Side-chain replacements in a nanobody against a Crp/Fnr family transcription regulator

The target was a Crp/Fnr family transcription regulator from Alphaproteobacteria.

Target sequence: MAIDALVKPLMNVAIFQGLKPLQITEIARRAERVVYRPGQAIIEEDVDGDAAVLIVSGDAVRISGPGCEGAPREIAQGALLGEMAMLIETQHSSTVIARGSVRALRITRADLHAQMEEDPAVADHFVGKITGRLTRLAQELRTVDATLGGGQENLADATVH

Starting nanobody, numbered sequentially along the chain: QVQLVESGGGLVQAGGSLRLSCGASGTTSGIHKRGWYRQASGKQRELVASITSDGNIHYADSVKGRFTISRDNAKNTVYLQMNSLKPEDTAVYYCKAQWYSPYTSARYWGQGTQVTVSS

In silico complex, binder last:
């Protein structure tokens, strides 16, 4: 896959929105291109994750996790799976399997952190995205607490919602 | 449909060993992944070890080097060899199977087997 062909799909991913095109290009340059064969796991529920995975093309399905009751859920082209795993140490909350040949881009936590060290604006971007999610969740919990009493859920579950 | 039956739990002194077994019956050809989870009293269930149909293995950090997952495909059985047991390993251990076909997916759980490690 040519790097230029990856810029637009990456720019459309919500957590990357706001990064400059050159910053997106550098993410693509550092990332690993992979092809998953039918039956291979792309991410696995309850396993420590070290990367997010962008689905470039192919037939991938979510077979377990939130919202996956009884039937596989197809994964849209351009979806970024396991996005928190490229940022922090965490476990995946779902399992996604290649049903056919799947072309993907693996964005490892190590590579993204190295880019953040070289370009602090990238680090500021992701801090801003995570902080914004936490602020929004805190506001929602205050609303629930005022009317019903008691929030709960960790922030990772809230962002997967 | 898949049925899972655990065995091998019990009481053991710290430093001891146990081997857990999980037999599967039913439509087992669709099983993608088998795993062991544990739940200590008052805590959330956590993954201990898993093995996929293509042989990929994962361990929780807390058990690496002490526990070994293995399988016998002829018997449709997965095993968890637990060595150098600690009181912190005390929990109910559950077998899990992730089942998949082109038309459906499901999770199957065993009933659990108690492992108690005394100091």
């Amino acid at each position: 896959m040519a790097i230029d062909a990856l810029v637009k799909p990456l720019m459309n991913v919500a957590i990357f929105q706001g990064l400059k095109p050159l910053q997106i290009t550098e993410i693509a340059r550092r990332a690993e291109r992979v092809v998953y064969r039918p039956g291979q796991a792309i991410i696995e529920e309850d396993v420590d994750g070290d990367a997010a995975v962008l689905i470039v093309s192919g037939d991938a399905v979510r077979i377990s996790g939130p919202g996956c009751e009884g039937a596989p859920r197809e994964i849209a082209q351009g979806a970024l799976l396991g996005e928190m795993a490229m940022l922090i140490e965490t476990q995946h909350s779902s399992t996604v399997i290649a049903r056919g040949s799947v072309r993907a881009l693996r964005i490892t936590r190590a590579d993204l952190h190295a880019q953040m060290e070289e370009d602090p604006a990238v680090a500021d971007h992701f801090v801003g995205k995570i902080t914004g999610r936490l602020t929004r969740l805190a506001q929602e919990l205050r609303t629930v607490d005022a009317t019903l009493g008691g929030g709960q859920e960790n922030l990772a579950d809230a962002t997967v919602h | 449909q898949v049925q899972l039956v655990e065995s091998g739990g019990g009481l053991v002194q710290a430093g001891g060993s146990l081997r857990l077994s999980c037999g599967a019956s039913g439509t087992t050809s669709g099983i993608h992944k088998r795993g062991w989870y544990r739940q200590a009293s008052g805590k959330q269930r956590e993954l201990v070890a898993s093995i996929t149909s293509d042989g990929n293995i994962h361990y929780a950090d807390s058990v690496k080097g002490r526990f070994t997952i293995s399988r016998d495909n002829a018997k449709n059985t997965v095993y968890l060899q637990m060595n150098s047991l600690k009181p912190e390993d005390t929990a109910v251990y559950y077998c899990k199977a992730q089942w998949y076909s082109p038309y459906t997916s499901a999770r199957y759980w065993g009933q659990g087997t108690q492992v108690t490690v005394s100091s």

All structures and binding outcomes reported here were computed, and none was measured.

1. The first mutant carried S101G in CDR3, where the binder's Ser101 only grazed target Pro72. With this replacement, the binder was predicted to bind worse than the starting design, which remained the running best. No reliable pose was obtained. So marginal a contact did not explain the loss, although glycine may have made the loop too flexible.

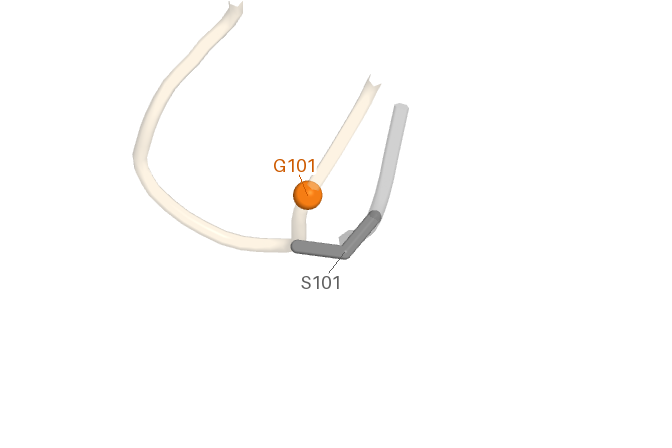
Close-up of S101G, with the old side chain gray, the new one orange, and no target residue (otherwise blue) near enough to be drawn. Dashes in these pictures mark polar contacts in a single prediction; a bond that most other predictions lack is treated as absent in the text.

2. Y100R and P102L were made together in CDR3. Binder Tyr100 had rested against target Val61, Ile63 and Pro72, while Pro102 had brushed target Arg99. The mutant was a weaker predicted binder and was dropped. It could not be placed with confidence. A charge on a hydrophobic patch or the loss of proline's rigidity could each have been responsible.

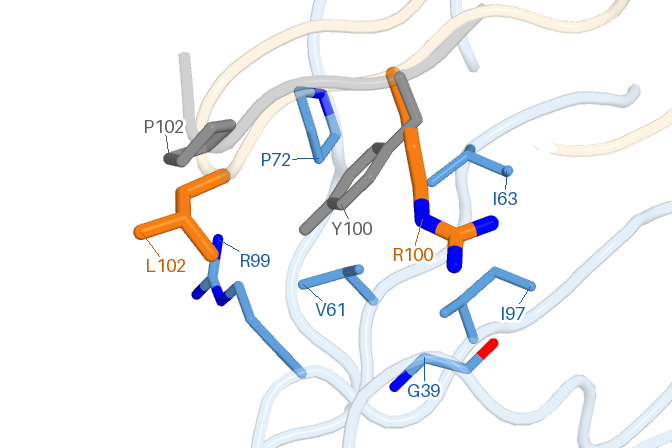
Y100R and P102L, laid onto the earlier design's pose, with target Val61, Ile63, Pro72 and Arg99.

3. H58D in CDR2 was combined with P102S. Binder His58 had lain against target Val47 and Asp48, and Pro102 at the edge of target Arg99. Predicted affinity stood below that of the running best, and the pose was uncertain. An aspartate near target Asp46 and Asp48 may have been repelled, but its effect could not be separated from that of removing the proline.

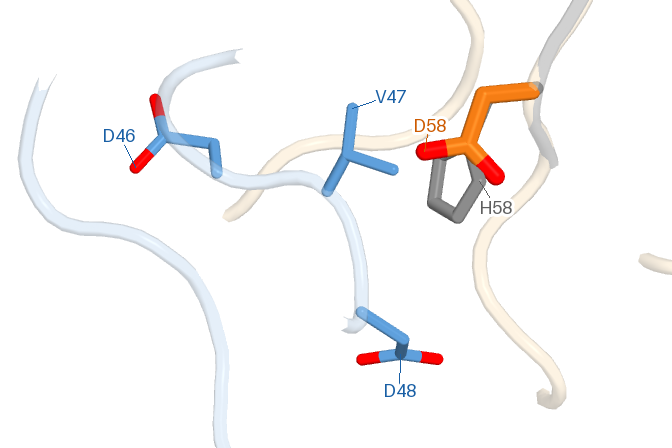
H58D, laid onto the earlier design's pose, with target Asp46, Val47 and Asp48.

4. Y100V alone replaced the binder ring that covered target Val61, Ile63 and Pro72. This mutant was computed to bind more loosely than the running best. No dependable pose emerged. Valine kept the position hydrophobic but was probably too short to span the patch as the aromatic ring had.

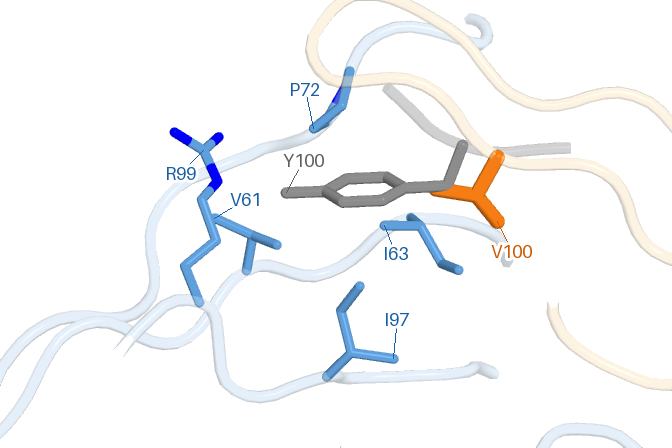
Y100V with target Val61, Ile63, Pro72, Ile97 and Arg99.

5. S105T altered a binder CDR3 serine that touched target Ile63, hydrogen-bonded to its backbone, and shared a backbone-to-backbone hydrogen bond with target Gly70. In the model, the replacement strongly favored complex formation, and the mutant became the running best. Thr105 lost the bond to Ile63 but kept the one to Gly70, and it nestled against target Ile63, Ala71 and Pro72. Binder His32 also reached Ile63. The added methyl group probably filled nonpolar space, and the branched side chain may have steadied the loop.

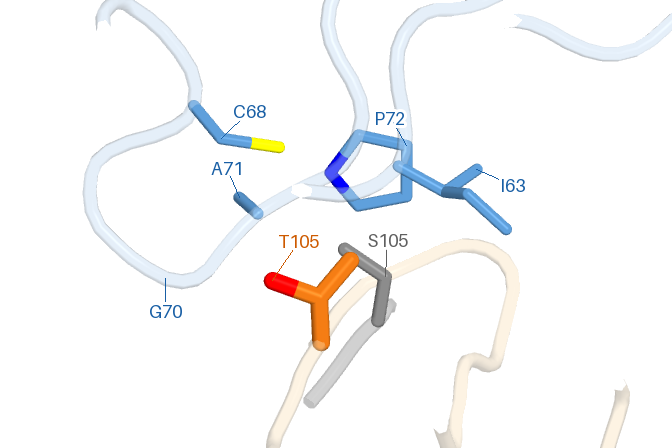
S105T with target Ile63, Gly70, Ala71 and Pro72.

6. H32M in CDR1 was paired with T52H in CDR2. Binder His32 had contacted target Ile63 and Ile97, whereas Thr52 had scarcely reached target Glu44. With both replacements, the binder was expected to bind far worse than the running best. Its placement was unreliable, so the contacts offered no explanation, and neither replacement could be singled out.

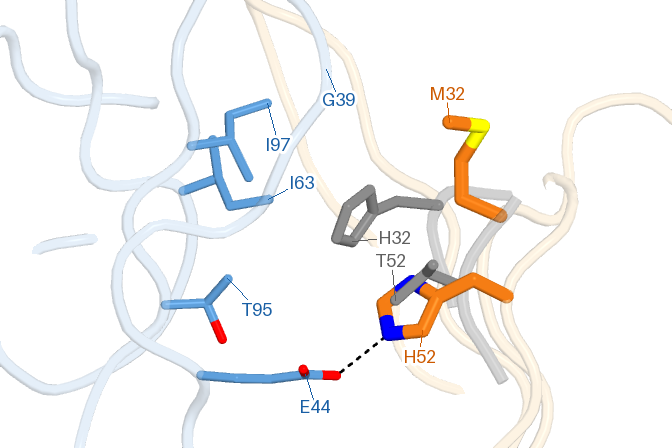
H32M and T52H with target Gly39, Glu44, Ile63, Thr95 and Ile97.

7. H58I replaced the binder histidine that lay against target Val47. The mutant was a much weaker predicted binder and was discarded. No trustworthy pose was found. Although isoleucine might seem a good match for valine, the neighboring target residues were acidic, and a flat, polar ring may have suited them better than a branched hydrocarbon.

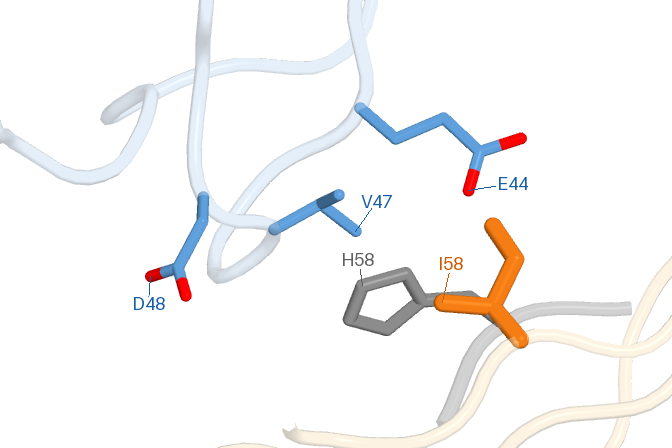
H58I with target Glu44, Val47 and Asp48.

8. T52W was made alone, at the binder threonine that had only skimmed target Glu44. Computed affinity stood above that of the running best, and the replacement was carried forward with S105T. Trp52 spread over target Ala41, Glu44, Thr95 and Ile97 and hydrogen-bonded to Glu44, as binder Ser50 now also did. Binder His32 traded its contact with target Ile63 for packing and a hydrogen bond at the Gly39 backbone, while binder Lys33 lost its bond to the backbone of target Glu45. The indole probably helped by covering unused surface while offering a donor to the carboxylate.

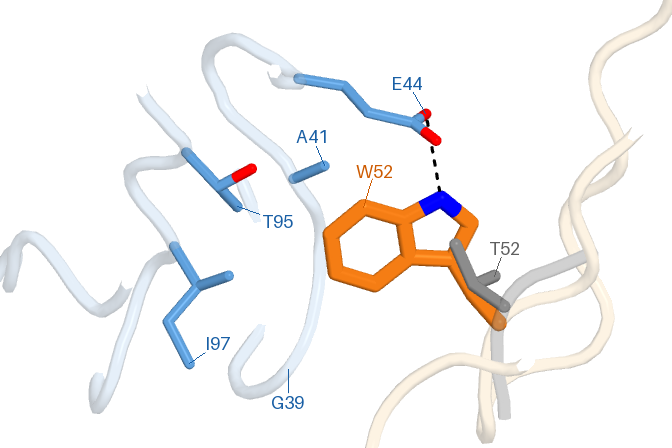
T52W with target Ala41, Glu44, Thr95 and Ile97.

9. T105M replaced the binder threonine that sat against target Ile63, Ala71 and Pro72 and hydrogen-bonded to the backbones of Gly70 and Ala71. The mutant was modelled as far looser in binding than the running best and was not kept. Met105 touched target Ile63, Cys68, Gly70 and Ala71 but lost both hydrogen bonds and the Pro72 contact. Binder His32 also parted from target Gly39, and binder Arg107 lost its salt bridge to target Glu45. The long side chain apparently displaced the loop from a site suited to a compact residue.

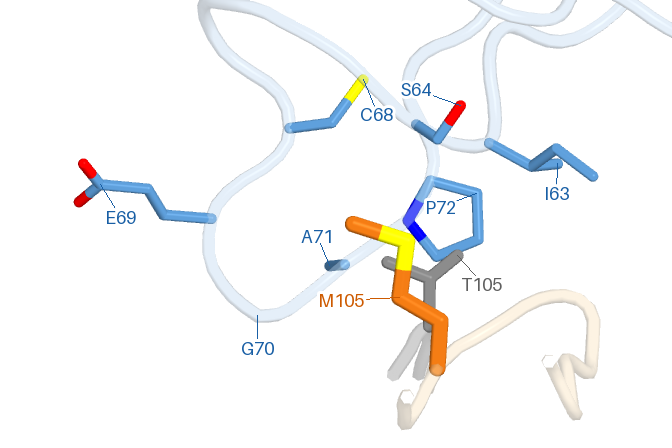
T105M with target Ile63, Cys68, Gly70, Ala71 and Pro72.

10. H32L was combined with Y103Q in CDR3. Binder His32 had touched target Gly39 and Ile97 and hydrogen-bonded to the Gly39 backbone, while Tyr103 had grazed target Gly70, Ala71 and Pro72. The pair was predicted to favor complex formation, and the mutant became the running best. Leu32 retained only the Ile97 contact, and Gln103 stayed peripheral. Binder Thr105 gained a hydrogen bond to the backbone of target Ile63 and stopped packing against Ala71. A better hydrophobic match or a reseated CDR3 could have helped, but neither replacement was tested alone.

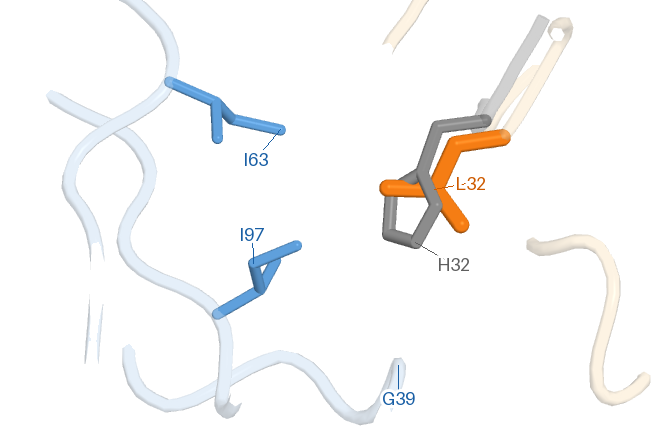
H32L with target Gly39, Ile63 and Ile97.

11. D54N in CDR2 accompanied R107D in CDR3. Binder Asp54 had brushed target Gln40, and Arg107 had formed a salt bridge with target Glu45. With these replacements, the binder was expected to bind about equally well, so the running best was unchanged. Asn54 only grazed target Gly39, and Asp107 put a like charge near Glu45. However, binder Lys96 took over the salt bridge and binder Thr105 bonded to the backbone of target Ala71, which may have offset the repulsion.

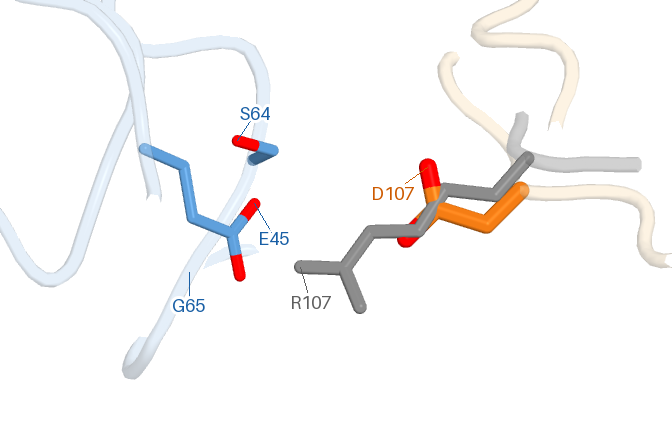
R107D with target Glu45, Ser64 and Gly65.

12. T104Y replaced a binder CDR3 threonine in only slight contact with target Gly70, Ala71 and Pro72. The mutant showed no clear predicted gain or loss and was not retained. Tyr104 lay against Gly70, and binder Thr105 regained its packing with Ala71. The ring probably sat at the rim of the interface, burying too little surface to matter.

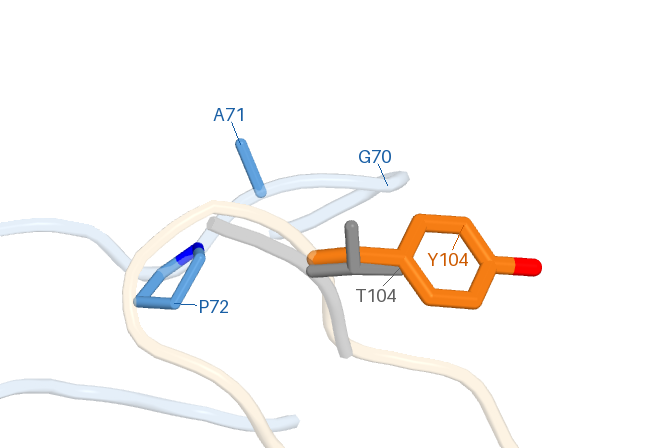
T104Y with target Gly70, Ala71 and Pro72.

13. R107F alone replaced the binder arginine that paired with target Glu45. Predicted affinity stood about level with that of the running best, which was kept. Phe107 rested against target Ser64 instead. Together with the mutant containing R107D, this suggested that the arginine's salt bridge contributed little or was easily compensated.

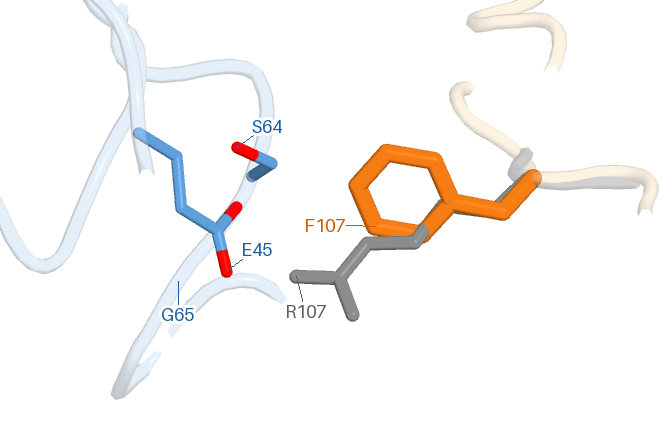
R107F with target Glu45, Ser64 and Gly65.

14. S50Y in CDR2 was made with T104L. Binder Ser50 had hydrogen-bonded to target Glu44, and Thr104 had skirted target Gly70, Ala71 and Pro72. The mutant was computed to bind more loosely than the running best and was set aside. Tyr50 pressed against Glu44 without the hydrogen bond, and Leu104 contacted Gly70. Binder Lys96 gained a salt bridge to target Glu45, and binder Thr105 touched Ala71. Because position 104 had tolerated tyrosine, the change beside Glu44 was the likelier cause, though it was not isolated.

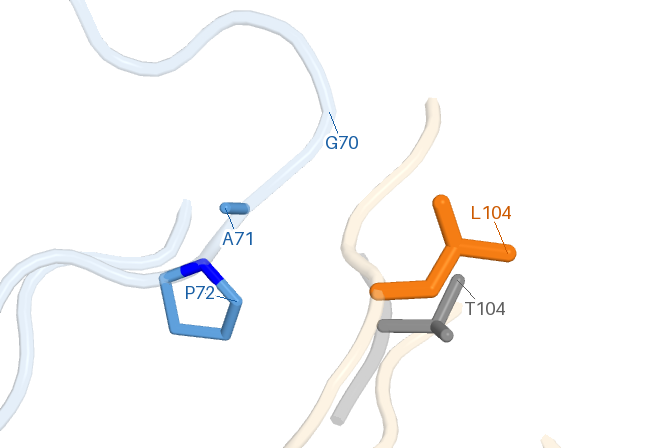
T104L with target Gly70, Ala71 and Pro72.

15. Q98K and Y100W were combined in CDR3. Binder Gln98 had leaned on target Ile63, and Tyr100 on target Ile63, Pro72 and Ile97. Relative to the running best, the pair strongly disfavored complex formation in the model. No credible pose resulted. A charge beside Ile63, an oversized ring at position 100, or both may have disrupted the hydrophobic packing.

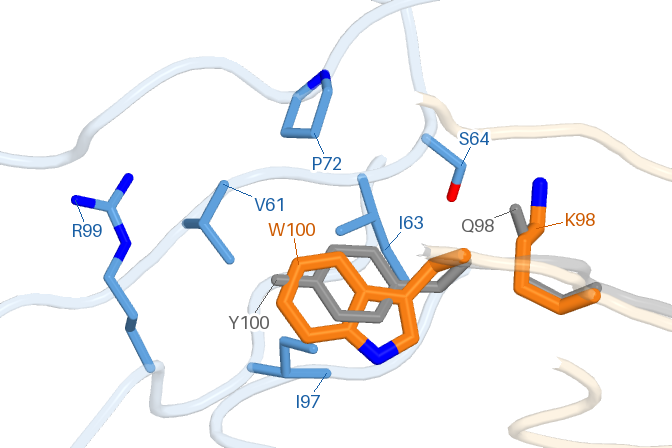
Q98K and Y100W with target Val61, Ile63, Pro72 and Ile97.

The best design overall was mutant 10, which carried H32L, T52W, Y103Q and S105T. It was predicted to bind far better than the starting nanobody, and its interface was modelled with confidence.

Final sequence: QVQLVESGGGLVQAGGSLRLSCGASGTTSGILKRGWYRQASGKQRELVASIWSDGNIHYADSVKGRFTISRDNAKNTVYLQMNSLKPEDTAVYYCKAQWYSPQTTARYWGQGTQVTVSS

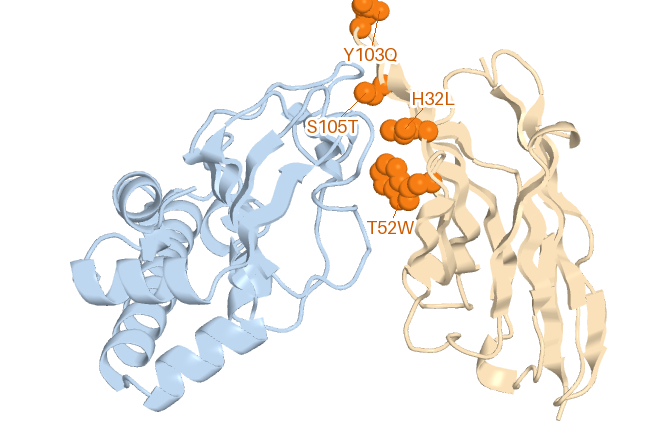
The final complex, with the target pale blue, the binder pale orange, and side chains that differ from the start as orange spheres.

The predictions favored a binder that covered the target's hydrophobic patch at Ile63, Pro72 and Ile97 with closely fitting side chains. These were tyrosine at binder position 100, glutamine at 98, leucine at 32 (gained together with Gln103), and a compact threonine at 105, which also hydrogen-bonded to the target's backbone at Ile63 and Gly70. Along the target's acidic loop, they favored positive charge and hydrogen-bond donors. Binder Lys33, Ser50 and Trp52 engaged Glu44, with the tryptophan also covering Ala41, Thr95 and Ile97. Binder Tyr37 and Leu47 met Asp46, and binder His58 lay against target Val47.

The predictions argued against a long side chain at binder position 105, glycine at 101, and every tested departure from Tyr100 or His58. Replacing Pro102, placing lysine at 98 or enlarging Ser50 also looked unfavorable, although these were seen only in combination with other replacements. Binder positions 104 and 107 tolerated aromatic residues but gave no predicted gain.